Client: I want a minibinder against a winged helix-turn-helix domain-containing protein from Streptomyces noursei. What chemical problem does the site pose?

Consultant: It mixes oily side chains with many positively charged ones and a few acids, so a binder must cover nonpolar surface while accommodating the charges around it. Every structure and outcome here is computed, and none is measured.

Client: The target sequence is: MRGARALGRAAQDEALRLVPERRSAVWRGAEVRLSDIEYRLLQVLVRNPGRVVTTDQLLDQVWDDPQGICRDRVKFAVLRVRRKLQQATGGAATDPIEAVRGLGYRYRGDGGG

The starting binder is: QPPLSEDDRFDIYMRRALFDILARRYGGGLSPAEILRMVAEPDLEAPENQPIVEEAYRRAMAQ

This is the structural model for those sequences.
Amino acid sequence: MRGARALGRAAQDEALRLVPERRSAVWRGAEVRLSDIEYRLLQVLVRNPGRVVTTDQLLDQVWDDPQGICRDRVKFAVLRVRRKLQQATGGAATDPIEAVRGLGYRYRGDGGG
Amino acid sequence: QPPLSEDDRFDIYMRRALFDILARRYGGGLSPAEILRMVAEPDLEAPENQPIVEEAYRRAMAQ
Repeated sequence: MRGARALGRAAQDEALRLVPERRSAVWRGAEVRLSDIEYRLLQVLVRNPGRVVTTDQLLDQVWDDPQGICRDRVKFAVLRVRRKLQQATGGAATDPIEAVRGLGYRYRGDGGG
Repeated sequence: QPPLSEDDRFDIYMRRALFDILARRYGGGLSPAEILRMVAEPDLEAPENQPIVEEAYRRAMAQ
């Protein structure tokens, strides 16, 4: 796992890395500052690479909202994370977060496939 | 009531920007209720909405 330096040592899609002590992520060689919610959201997604995390699971695990009252929180938080990752790479990198319509979101990193 | 978080402020400004953009582009053709429904459950993933979403994001971040 590698930090701010570029390069696809393991692959061109080098895995997104979280930096807990700075509440940040390293993506394609660039460090991205995240809010507490954004960090927790990304953490849940990257811990489940290639698997859909449902909107209800995200509400429960990130917002402690198991009743799912404010579902649009997930949409906006995902948007904020996506744009921060995109801006950090100047738009060059493929978005690692996939929406699965009607279900939730998935991190498409290299964590097993 | 606790102070609004940075995330909550963004969400508020994002909804306001979406409303303003939609009202301007569809004003006269859509009722305020129709616009509010579109803002309340926005489809941020739809390809046709990306220009609106991108502009709303830029406005919300500028706040």

The first step is Y57I, in the binder's third helix.

Consultant: Y57 rests against the target's L79 and R83. The mutation is expected to hurt badly. Isoleucine still reaches both, and the binder's L18 gains the target's F76, but binder M14 loses L79 and binder P42 loses its backbone hydrogen bond to the target's K75. The shorter, branched side chain may shift how the binder sits.

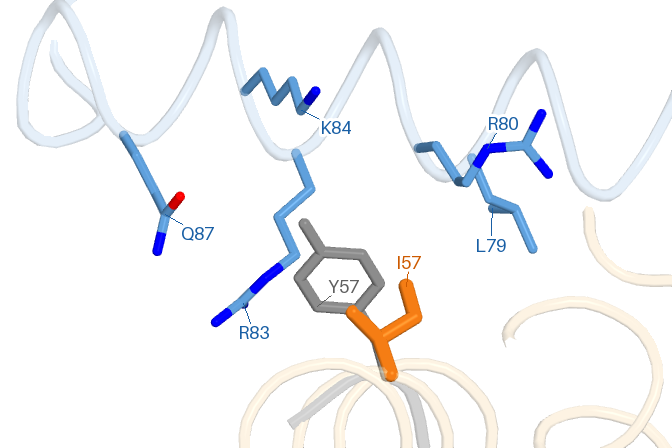
Y57I near the target's L79, R80 and R83, with the old side chain gray, the new one orange and target residues blue. Only one of the repeated predictions is pictured each time, with dashes for its possible hydrogen bonds; the discussion ignores those that don't recur across predictions.

Client: What about D7N, in the first helix?

Consultant: D7 forms a salt bridge with the target's R80, hydrogen-bonds to S35 and touches I37, with the like-charged E38 nearby. Expect this to hurt. Asparagine hydrogen-bonds to S35 and R80 but gives up the salt bridge and I37. The missing charge probably matters, despite a new bridge between binder E54 and target R83.

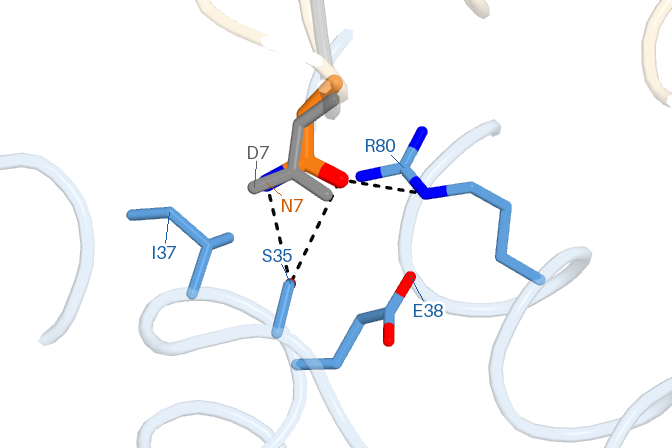
D7N with the target's S35, I37, E38 and R80.

Client: And Y57F?

Consultant: This strips the hydroxyl from the tyrosine lying against the target's L79 and R83, and it is expected to hurt. Phenylalanine keeps both contacts and adds R80, so the contacts leave the loss unexplained. Y57 stays.

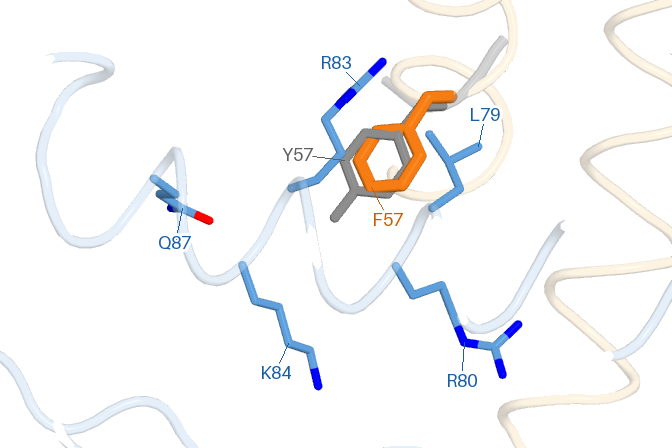
Y57F beside the target's L79, R80 and R83.

Client: What does P42L do, in the binder's loop?

Consultant: P42 touches the target's F76, and its backbone hydrogen-bonds to K75. This mutation is expected to help, and it joins the running best. Leucine keeps the bond but leaves F76. Elsewhere, the binder's V39 backbone gains a bond to K75, F10 reaches L79 and L18 reaches F76, while D7 loses I37 and Y57 loses L79. Removing proline's constraint may let the loop settle differently.

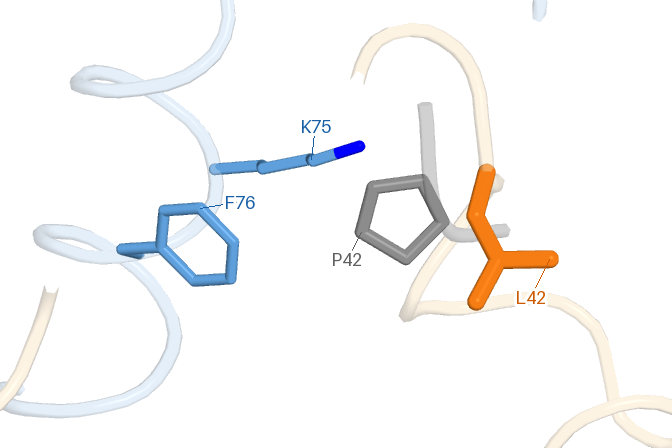
P42L with the target's K75 and F76.

Client: On that design, how does F10L fare?

Consultant: F10, in the first helix, now leans on the target's L79 and R80. Leucine is expected to help, so it is carried forward too. It touches only R80, but binder D7 regains I37 and hydrogen-bonds to its backbone, and Y57 returns to L79. D7 loses its close packing with R80, though not the salt bridge, and binder D11 leaves F76. A smaller side chain perhaps lets the helix seat better.

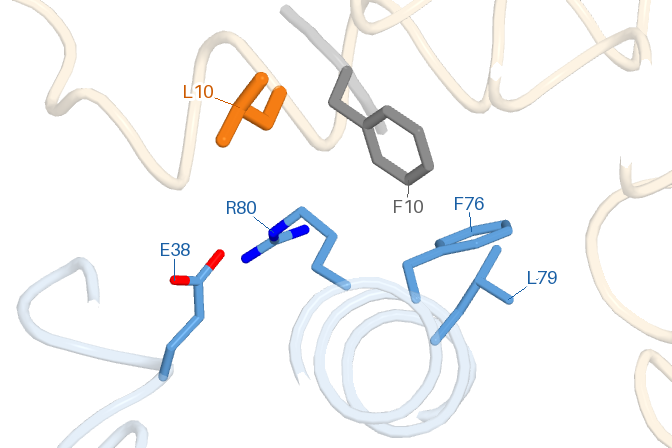
F10L among the target's F76, L79 and R80.

Client: Next is Q50S, in the third helix.

Consultant: Q50 only grazes the target's R83. No real change is expected, and the running best stands. Serine makes no lasting contact, which suggests the glutamine contributes little.

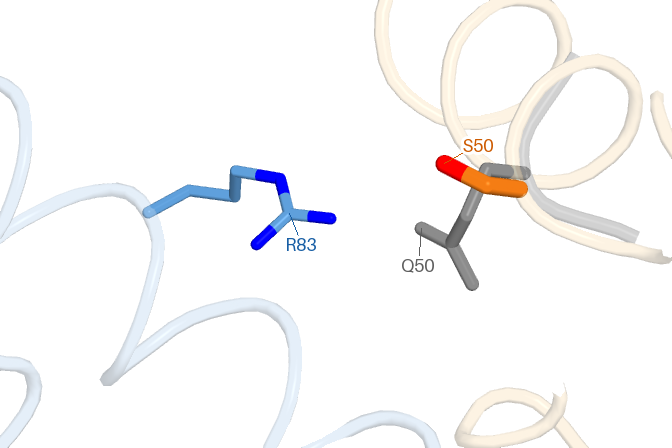
Q50S near the target's R83.

Client: Back in the loop, what happens with E45K?

Consultant: E45 pairs with the target's R82 in a salt bridge and sits against A99. The swap is expected to hurt severely. The prediction cannot place this binder reliably, so there are no new contacts to trust. A positive charge facing R82 is the likely trouble.

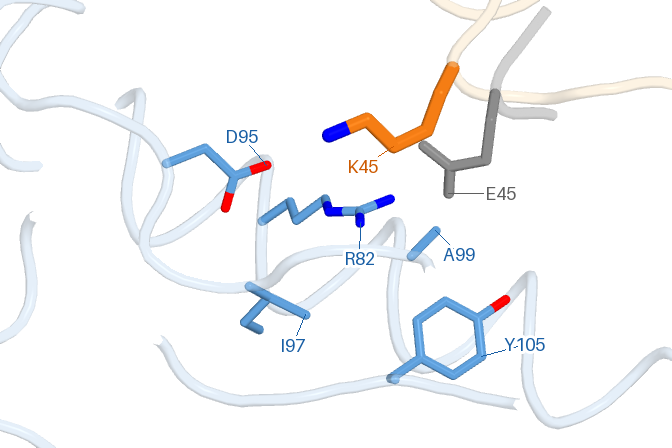
E45K with the target's R82, A99 and Y105.

Client: And E45R?

Consultant: It replaces the same partner of the target's R82 and A99. This is also expected to hurt, though less than lysine. Arginine lies against R82, with like charges close together and no salt bridge. Both results suggest this spot prefers an acid, so E45 remains.

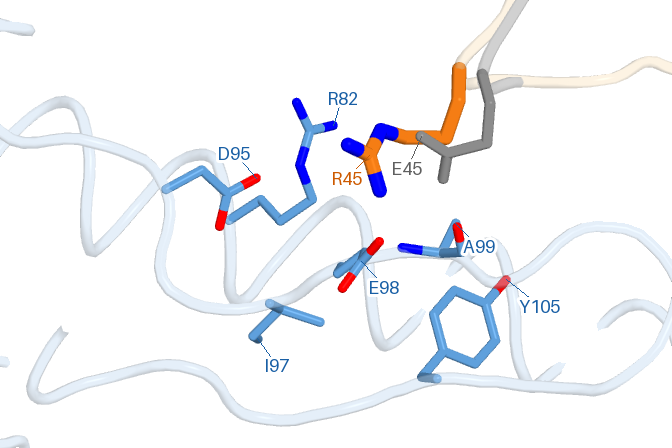
E45R with the target's R82, A99 and Y105.

Client: How about D7I?

Consultant: In the running best, D7 bridges to the target's R80, touches I37, and hydrogen-bonds to S35 and the I37 backbone. Here the mutation is expected to hurt a great deal. Isoleucine merely brushes S35 and R80, and binder Y57 loses a contact with R80. Asparagine could at least hydrogen-bond, which may explain its milder penalty.

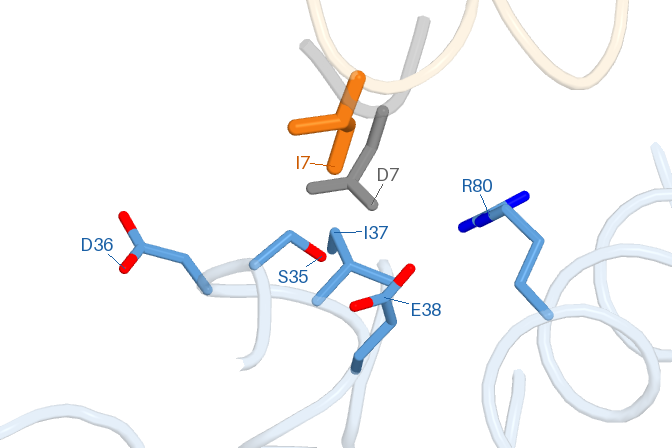
D7I with the target's S35, I37 and R80.

Client: What follows from L44D?

Consultant: L44, in the loop, covers the target's K75, F76 and L79. Aspartate is expected to hurt. It retains only K75, and the nearby positive charge apparently cannot make up for uncovering the oily F76 and L79.

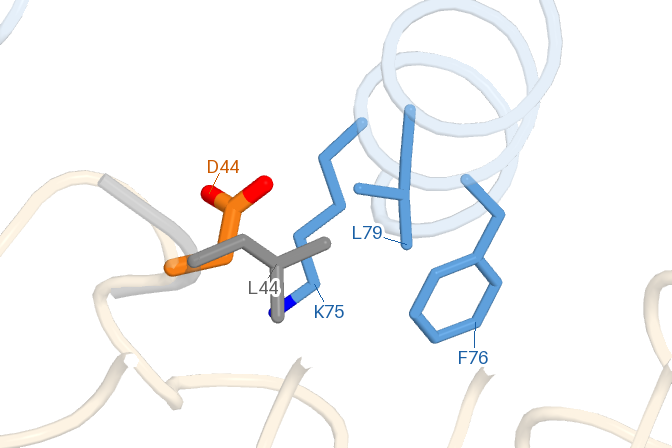
L44D facing the target's K75, F76 and L79.

Client: Does L42M change anything?

Consultant: L42 engages the target through a backbone hydrogen bond to K75. The expected effect is neutral, so leucine stays. Methionine makes the same bond, which needs no particular side chain.

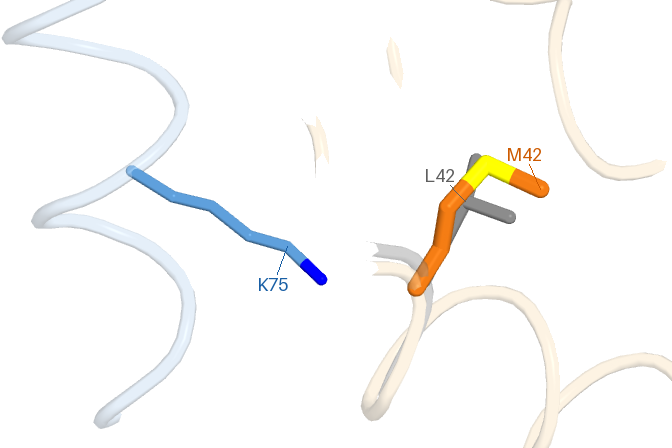
L42M beside the target's K75.

Client: And the polar L42Q?

Consultant: Again the starting point is leucine's backbone bond to the target's K75, and again the prediction is essentially level. Glutamine keeps the bond, and binder D11 picks up the target's R73. Leucine is retained, but its earlier gain probably came from losing proline, since such different replacements serve equally.

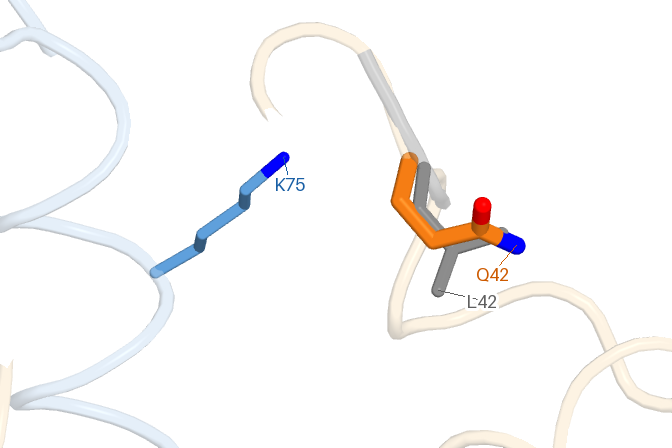
L42Q beside the target's K75.

Client: What about L44F?

Consultant: L44 is the leucine spanning the target's K75, F76 and L79. Phenylalanine is expected to help, and this becomes the running best. It meets the same residues, while binder D11 recovers its contact with F76. The broader ring plausibly covers the nonpolar patch more fully.

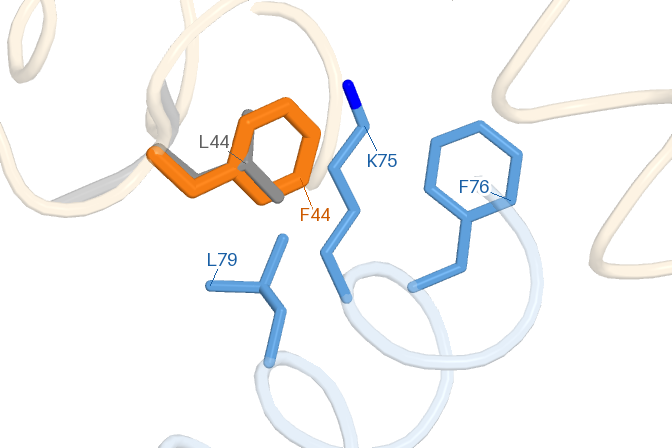
L44F against the target's K75, F76 and L79.

Client: Next door, what does D43W do?

Consultant: D43 forms a salt bridge with the target's R101. Tryptophan in its place is expected to hurt. It lies against A99 and R101, and binder D11 gains R73, but these contacts seem a poor trade for the charge pair.

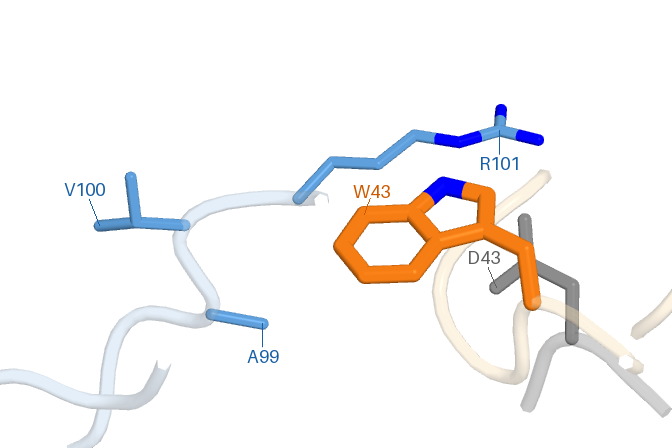
D43W with the target's A99, V100 and R101.

Client: And F44E?

Consultant: F44 sits over the target's K75, F76 and L79. The mutation is expected to hurt heavily. Glutamate stays by K75 and hydrogen-bonds to Y105, but abandons F76 and L79, and binder D11 loses F76 too. As with aspartate, an acid seems unable to replace nonpolar cover, so F44 is kept.

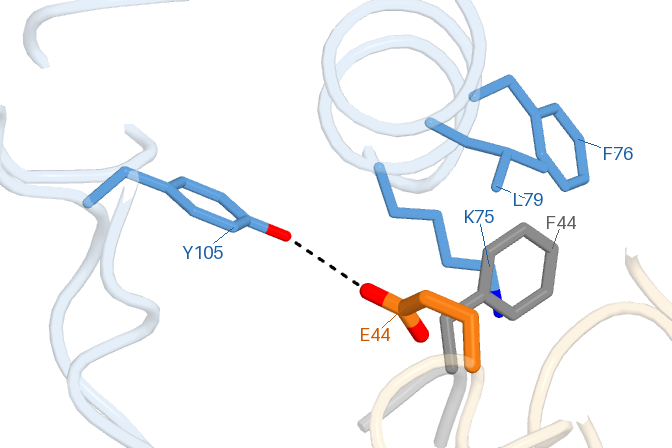
F44E with the target's K75, F76, L79 and Y105.

Client: How does D8N come out?

Consultant: D8, in the first helix, has only a glancing contact with the target's R73. It is expected to make little difference and is not adopted. Asparagine finds no stable partner, so this acid appears dispensable.

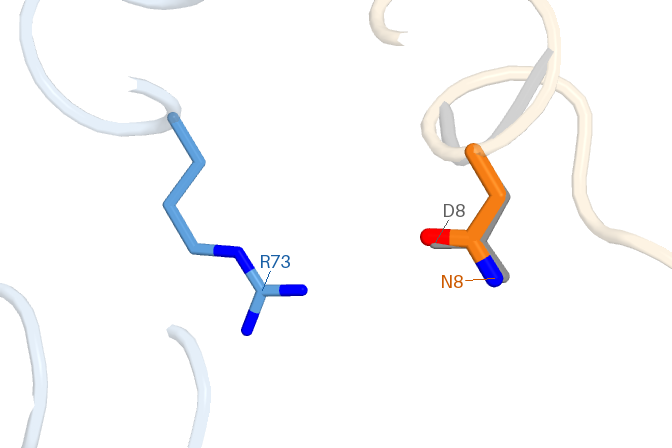
D8N near the target's R73.

Client: What about E45D?

Consultant: This shortens the acid that bridges to the target's R82 and touches A99. It is expected neither to help nor to hurt, and E45 stays. Aspartate preserves both interactions, suggesting that charge matters more than length here.

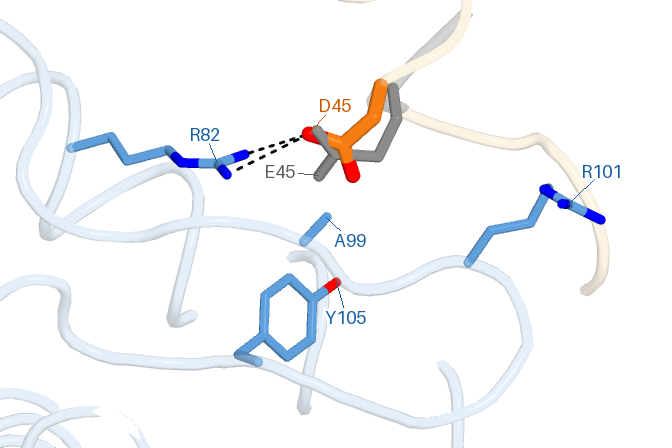
E45D with the target's R82, A99 and R101.

Client: Which design is best overall?

Consultant: The one carrying F10L, P42L and L44F. It is predicted to bind far better than the start, with a confidently modelled interface.

Its sequence is: QPPLSEDDRLDIYMRRALFDILARRYGGGLSPAEILRMVAELDFEAPENQPIVEEAYRRAMAQ

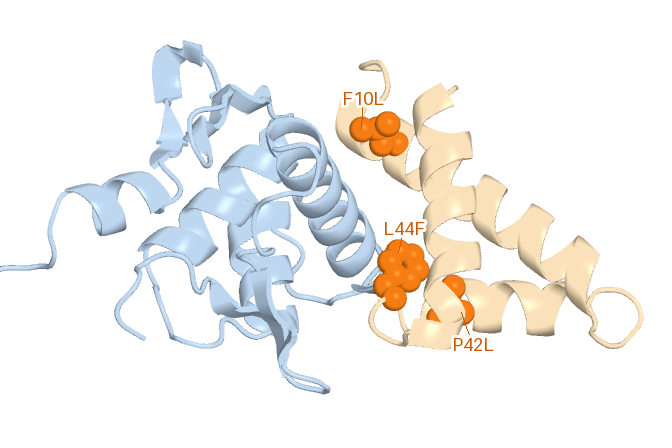
The final complex, with the target pale blue, the binder pale orange and the side chains that differ from the start as orange spheres.

Client: So what does this target want from a binder?

Consultant: The predictions favor a nonpolar center ringed by well-placed acids. The target's F76 and L79 are covered by binder F44, M14, L18, V53 and Y57. Among the residues tried, phenylalanine does best at binder position 44, tyrosine at 57 and leucine at 10.

Around that center, the predictions favor aspartate at 7 for the target's R80, S35 and I37, aspartate at 43 for R101, and either acid at 45 for R82. Binder D11 and R15 also form salt bridges, with R80 and D72 respectively, though no mutation tests them. The target's K75 is held by the backbone of binder residues 39, 40 and 42, and position 42 accepts leucine, methionine or glutamine. Positions 8 and 50 look tolerant.

The predictions argue against acids at 44, positive charges at 45, proline at 42, and giving up the acid at 7 or 43.